# Minibinder variants against a bacterial inorganic diphosphatase

The target is a bacterial inorganic diphosphatase: MADLTTLPHHLDSARQSCRAIVETPRGRRSKFDYDPESGLFELGGLLAEGMAFPLDFGFVPSTLGEDGDPLDVLVLTDEPTFVGCLLTVRLLGVMEAEQTEDGRTARNDRLLAVAESSYLYEKISHVDQLPGAVVEQLQQFFVNYNAAKGKQFEVLAVRGPGRAAELVRQGSEALRRKQAGH

The starting minibinder is: SEERKKLLEKLSKKYPKEYEEIKEKVTKGGKELLERSPGQKTFWEEQIVDVEEGERELMRRGMPPSDATQLVYVYTEEFAEELDKEVAAAQ

Here is the predicted structure of the unmutated complex.
Amino acid sequence: MADLTTLPHHLDSARQSCRAIVETPRGRRSKFDYDPESGLFELGGLLAEGMAFPLDFGFVPSTLGEDGDPLDVLVLTDEPTFVGCLLTVRLLGVMEAEQTEDGRTARNDRLLAVAESSYLYEKISHVDQLPGAVVEQLQQFFVNYNAAKGKQFEVLAVRGPGRAAELVRQGSEALRRKQAGH
Amino acid sequence: SEERKKLLEKLSKKYPKEYEEIKEKVTKGGKELLERSPGQKTFWEEQIVDVEEGERELMRRGMPPSDATQLVYVYTEEFAEELDKEVAAAQ
Repeated sequence: MADLTTLPHHLDSARQSCRAIVETPRGRRSKFDYDPESGLFELGGLLAEGMAFPLDFGFVPSTLGEDGDPLDVLVLTDEPTFVGCLLTVRLLGVMEAEQTEDGRTARNDRLLAVAESSYLYEKISHVDQLPGAVVEQLQQFFVNYNAAKGKQFEVLAVRGPGRAAELVRQGSEALRRKQAGH
Repeated sequence: SEERKKLLEKLSKKYPKEYEEIKEKVTKGGKELLERSPGQKTFWEEQIVDVEEGERELMRRGMPPSDATQLVYVYTEEFAEELDKEVAAAQ
């Protein structure tokens, strides 16, 4: 079984699309995280009472973020998918954010995307086309999520799909440089 | 790529004024890069073209978001690849 983090990301600059792998489906209180060593999705914890993931949450394979993990992505779907679901997404934007823990601050961005096969969201191509309250609720979810874990999460900006694609490309390059250095 | 070039040709006919504006911005940024940072950084590493601002400005003018993203991002990506080759050759 191939390591899912090494699958090609398939960034398509003309369509602003790429691949994503779902770790935690929308509506789940249980947080699942992919473990490359075991090849399984591990139960990493539970959200506080009354909280649930607002969208499918996963990662873009073959990318490297500042925290050493692949870039995180939230995916709009007509219905929740499942743990380990591989899908093609169209990028809508990115919540550029910082996370602070024990006085240490690092970038912790959240890509926003829609499933390419979506009927409900087929005409959505930019985060500005989403209701502002929906975007604000996504931001507040991560603020609350991190606060429950003793961490600060601050959204610096919400950017469009061009910036999101740029971040995927940068993450891909960063991973390539890390691998070449070993 | 061939796909990017076909898309740009379509967009240049649909939005000729905006296409020329993007072309001028990207060309100016590229010339400034060649003058200041010979061989040290790529076009994207310098971030001298603000893709986000370009995209939002076109949207403010009424361009559909998908067209704005494609015009700004695809054009700057095509030009950046060409410029990076020129920078490497000059070193």

All structures and binding outcomes described here are computed, and none has been measured.

## The helices facing target P161 and H126

The first variant carries T69K in binder helix 4. By the model's reckoning, it is a weaker binder than the reference, meaning the best design so far, here the starting sequence. T69 rests against target Q16 and P161, whereas the lysine variant cannot be placed on the target with confidence. A long, charged side chain probably fits poorly where a compact threonine sits, and T69 stays.

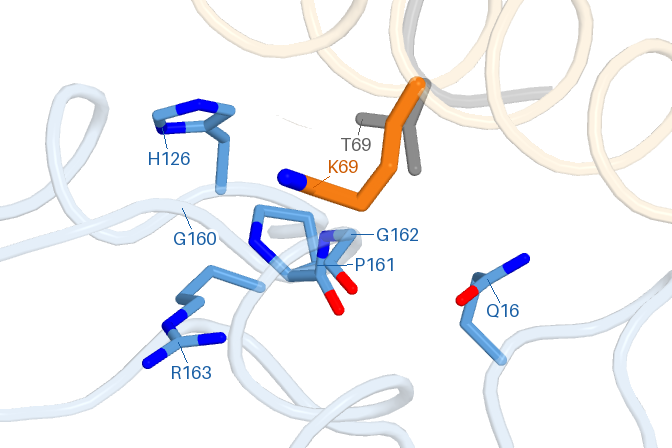
T69K laid onto the reference pose, with the old side chain in gray, the new one in orange, and target residues including Q16, H126 and P161 in blue. Throughout, dashed lines are the polar contacts of just the one model drawn; the text counts only contacts that most of the models share.

According to the prediction, M59L in helix 3 makes the binder worse at holding the target. M59 lies against H126 in a target loop, and with leucine the model finds no reliable binding arrangement. Both residues are hydrophobic, so the difference may lie in the reach and flexibility of the unbranched methionine.

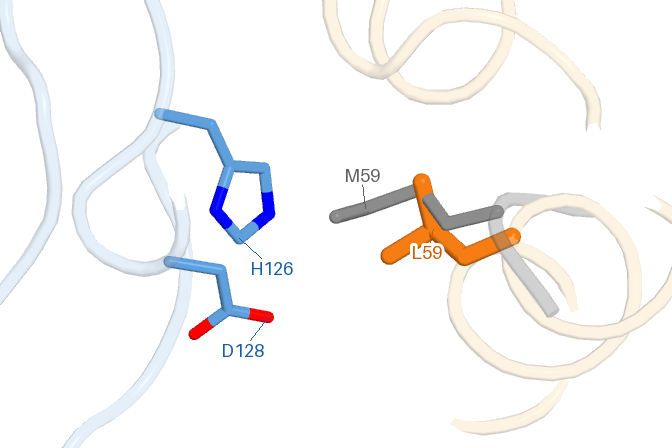
M59L beside target H126 and D128.

Engineered into the reference, the M59Q mutation is predicted to loosen binding. The methionine contact with target H126 again gives way to an uncertain complex. Glutamine is unbranched and of similar length but ends in a polar amide, which suggests that reach alone is insufficient against the histidine ring. M59 is retained.

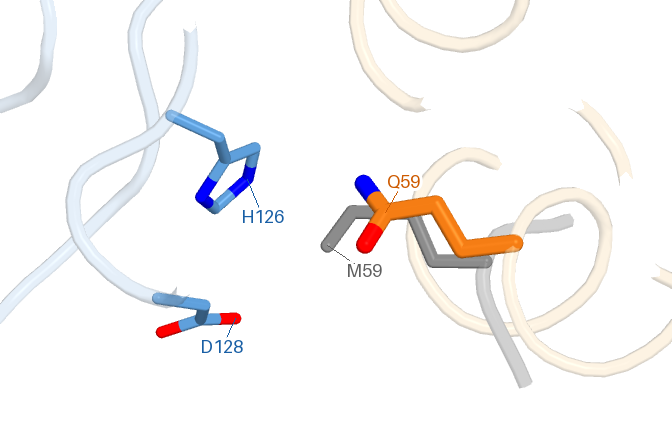
M59Q with target H126 and D128.

## The binder loop and helix 1

From the model, it seems that W44G, in a binder loop, is inconsequential for binding. W44 leans on E166 in a target helix, while glycine makes no lasting contact, and binder E45 and E46 now lie near the similarly charged E166. That so large a side chain can go without evident cost suggests it contributes little here. The reference is unchanged.

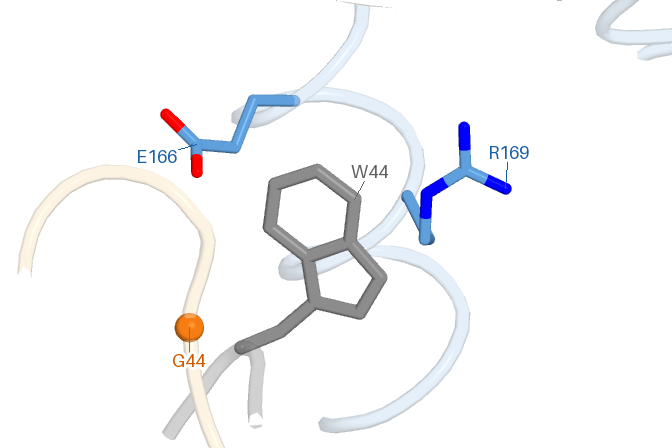
W44G near target E166 and R169.

Once E3K is introduced into helix 1, the design is expected to bind neither more tightly nor more weakly. E3 forms a salt bridge with target R15 but sits near the negative charge of target D12. K3 pairs with D12 instead, and binder E77 gains a salt bridge to target R169. With both charges on offer, this patch may suit either residue about equally. The mutation is not carried forward.

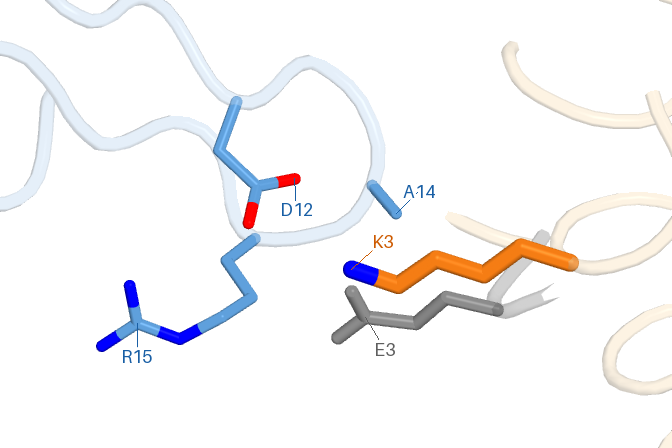
E3K with target D12, A14 and R15.

In the presence of the loop mutation E46S, modelled binding appears enhanced. Neither glutamate nor serine touches the target consistently in this comparison, so direct contacts do not explain the gain. Removing a negative charge from a loop that passes target E166 may ease repulsion, or serine may alter the shape of the loop. The E46S variant becomes the reference.

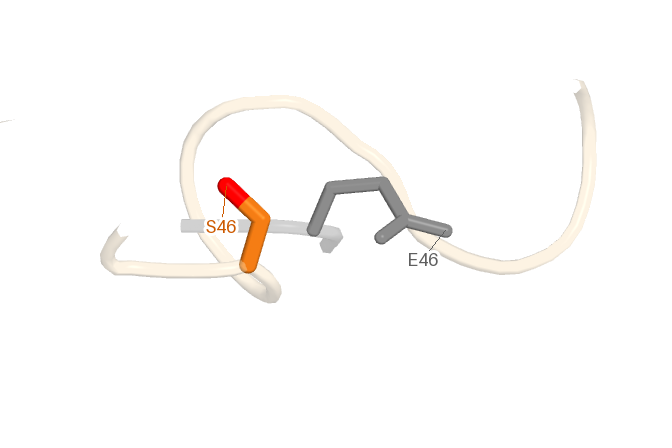
E46S, with no target residue close enough to be drawn.

## Along helix 4

The P65Y variant is, by the model's reckoning, a far weaker binder than the new reference. P65 nestles against target H126 and Q129, and with tyrosine there is no dependable placement of the binder. The large aromatic ring may crowd a site suited to proline, whose constrained backbone could also help shape this part of helix 4. Proline is kept.

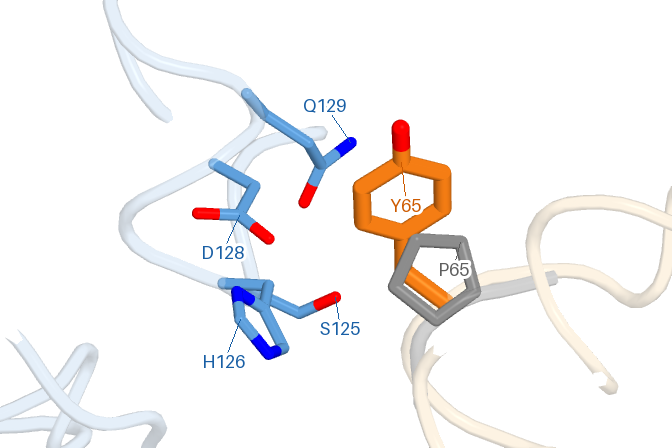
P65Y among target S125, H126, D128 and Q129.

According to the prediction, Q70L leaves the binder less able to hold the target. Q70 hydrogen-bonds to the backbone of target A14, in a loop. Leucine still touches A14, but its side chain cannot make that bond. Elsewhere, binder P65 loses contact with target H126, while binder W44 gains a hydrogen bond to target E166. Nonpolar contact appears a poor substitute for the bond to the backbone, and Q70 stays.

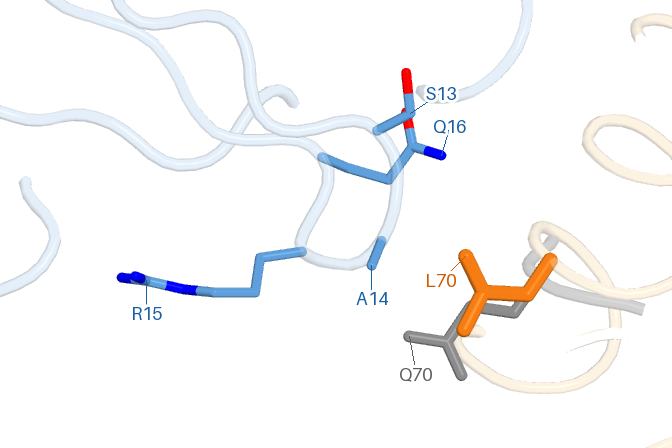
Q70L beside target S13, A14, R15 and Q16.

Engineered into the reference, Y73D greatly loosens computed binding. The Y73 ring covers target G162 and R163 near the start of a helix, and the aspartate variant yields no trustworthy complex. Glycine leaves backbone exposed for a flat ring to lie on. A short carboxylate probably cannot replace that surface, even with an arginine nearby, so the mutation is discarded.

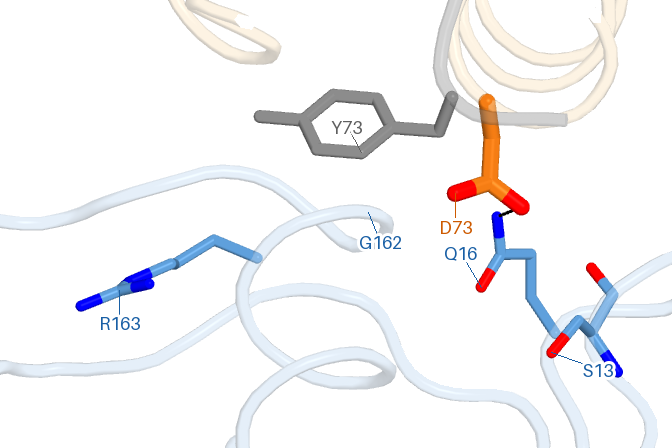
Y73D with target S13, Q16, G162 and R163.

## Helices 3 and 1

It seems from the calculation that M59N, placed in helix 3 of the reference, is strongly unfavorable to binding. Where methionine meets target H126, asparagine leaves the position of the binder unresolved. It is both shorter and more polar than methionine, and may combine the drawbacks inferred for leucine and glutamine. M59 again remains.

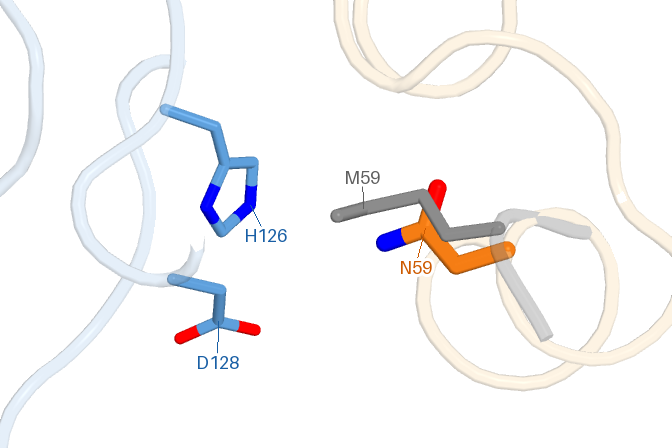
M59N laid onto the reference pose, with target H126 and D128.

Once E52D is introduced into helix 3, the design becomes a much tighter binder in the model. E52 lies along target R159, in a strand, and hydrogen-bonds to the backbone of target G160. D52 keeps both interactions and adds a salt bridge to R159. Binder V51 also comes to rest on target G162, and binder Y73 on target S13 and A165. Shortening the side chain by a methylene apparently positions the charge better and lets neighboring surfaces settle together. The reference now carries E46S+E52D.

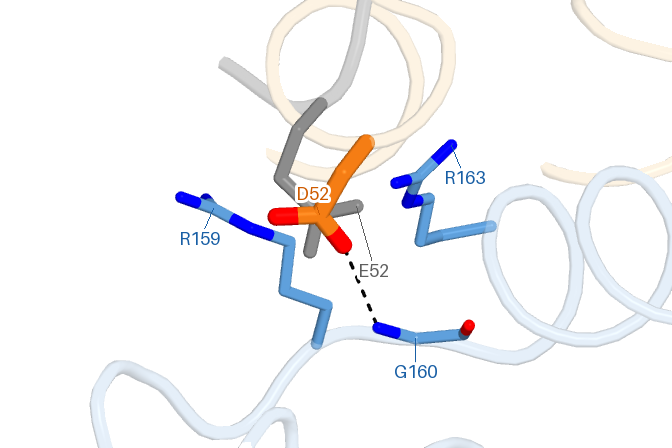
E52D beside target R159, G160 and R163.

In the presence of L7P, in helix 1, predicted binding appears diminished. L7 makes a nonpolar contact with target A14, which proline only grazes. Proline also lacks the amide hydrogen used in helical hydrogen bonding, so a disturbed helix may add to the cost of the reduced contact. Leucine is retained.

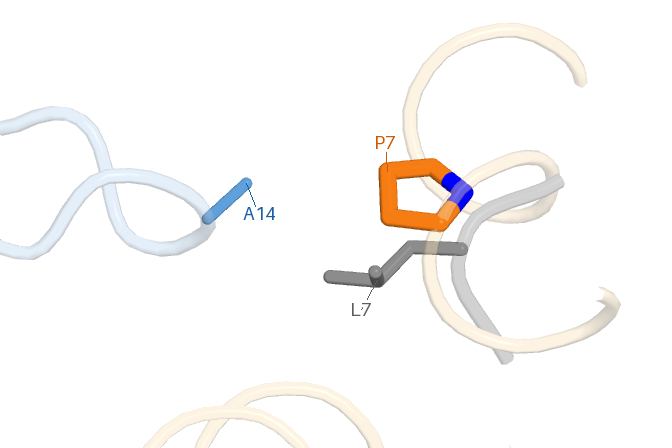
L7P with target A14.

According to the prediction, R56W in helix 3 makes the binder far worse at holding the target. R56 forms a salt bridge with target D128 and a hydrogen bond to the backbone of target V158, linking separate stretches of the chain. With tryptophan, the model settles on no convincing complex. The bulky, neutral indole cannot supply the ion pair and may not fit the space, and the variant is set aside.

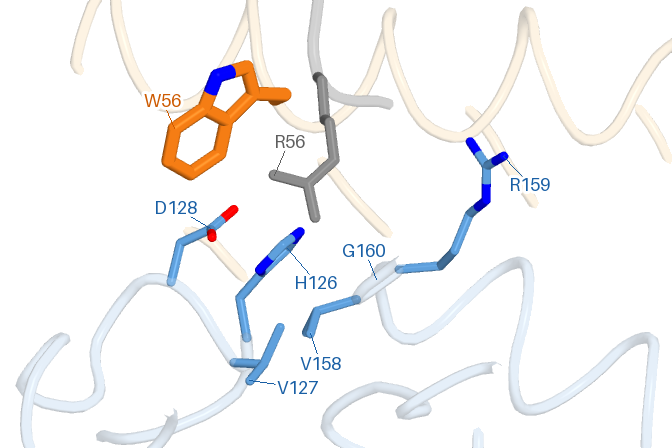
R56W among target residues including H126, D128 and V158.

Engineered into the same reference, R56E is expected to loosen binding severely. The arginine links to target D128 and V158 are again replaced by an uncertain arrangement. Glutamate would present a negative charge to D128 and could not donate a hydrogen bond to a backbone carbonyl. Together, the mutations at this position point to a need for a positively charged donor, and R56 stays.

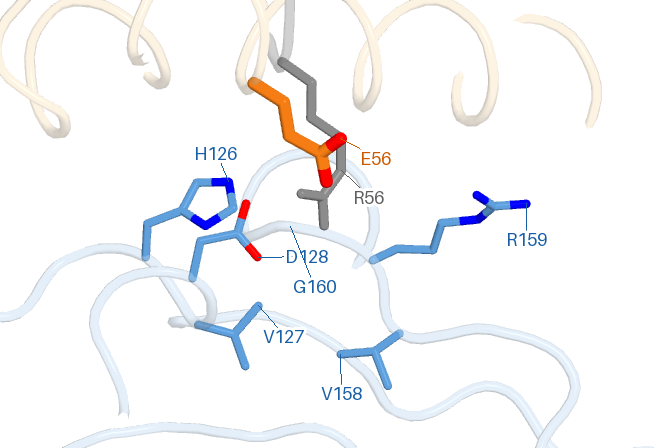
R56E among target residues including D128, V158 and R159.

## The binder loop and helix 2

It seems that W44E, placed in the reference, is inconsequential for modelled binding. W44 here lies against target E166 and R169. Glutamate instead touches and hydrogen-bonds to target Q170, while binder E45 gains a salt bridge to R169 and a backbone hydrogen bond to E166. Both binder glutamates, however, sit near the negative charge of E166. Gains and penalties plausibly cancel, and the reference keeps W44.

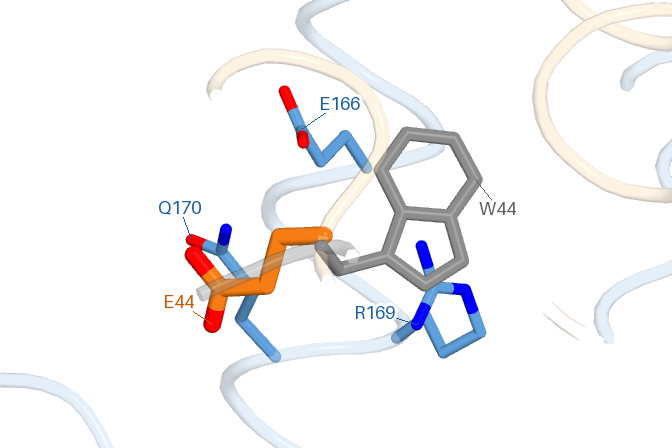
W44E near target E166, R169 and Q170.

Once I22L is introduced into helix 2, the design is predicted to bind more tightly. Neither isoleucine nor leucine has a persistent contact with the target, so the effect is presumably indirect. Binder W44 gains contact with target Q170 and E173, although binder E45 approaches the like charge of target E166. Leucine may favor the helix or adjust internal packing, but the contacts do not establish a cause. The mutation is carried forward.

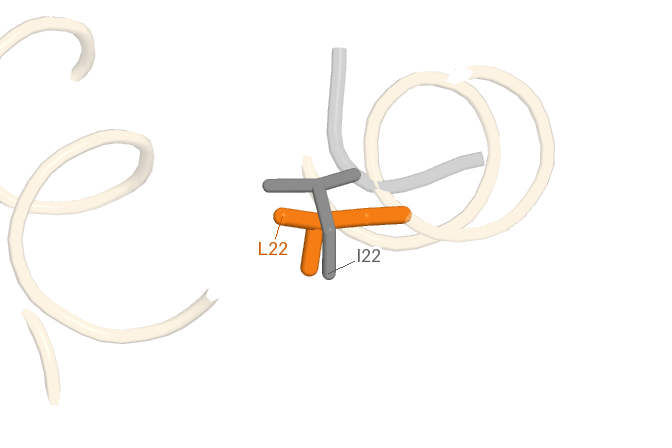
I22L, with no target residue near enough to be shown.

## The resulting interface

The best design of the series carries E46S+E52D+I22L. It is predicted to bind far better than the starting design, and its interface is modelled with confidence.

Its sequence is: SEERKKLLEKLSKKYPKEYEELKEKVTKGGKELLERSPGQKTFWESQIVDVDEGERELMRRGMPPSDATQLVYVYTEEFAEELDKEVAAAQ

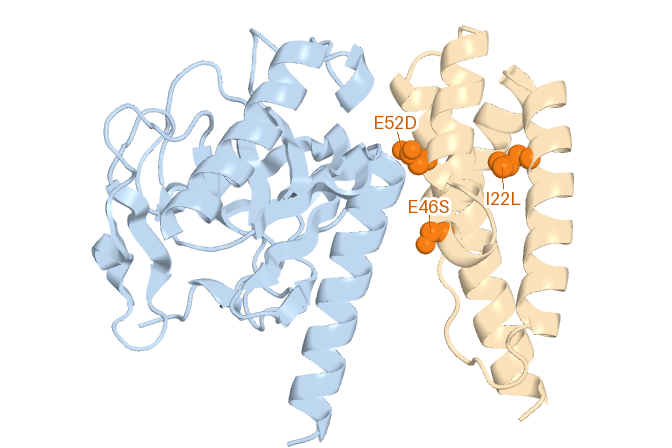
The whole final complex, with the target in pale blue, the binder in pale orange, and side chains that differ from the start as orange spheres.

The predictions favor an interface carried by binder helices 3 and 4. Helix 3 does best with a short acid at position 52 against target R159 and G160, arginine at 56 for target D128 and the V158 backbone, and a flexible, nonpolar methionine at 59 on target H126. On helix 4, the preferred residues are compact at 65 and 69, facing target Q129 and P161 respectively, a hydrogen-bonding glutamine at 70 for the backbone of target A14, and an aromatic tyrosine at 73 over target G162. Leucine at binder position 7 adds a nonpolar contact with A14.

Outside these helices, the model prefers leucine at binder position 22 and serine at 46, which hydrogen-bonds to target E166 in the final complex. Binder positions 3 and 44 tolerate the mutations tried despite touching the target, so a visible contact need not be an important one.

In the binder, the predictions argue against bulk at 65, a long charged residue at 69, proline at 7, and shorter or polar replacements at 59. They likewise disfavor giving up the arginine at 56, the hydrogen bond at 70 or the ring at 73.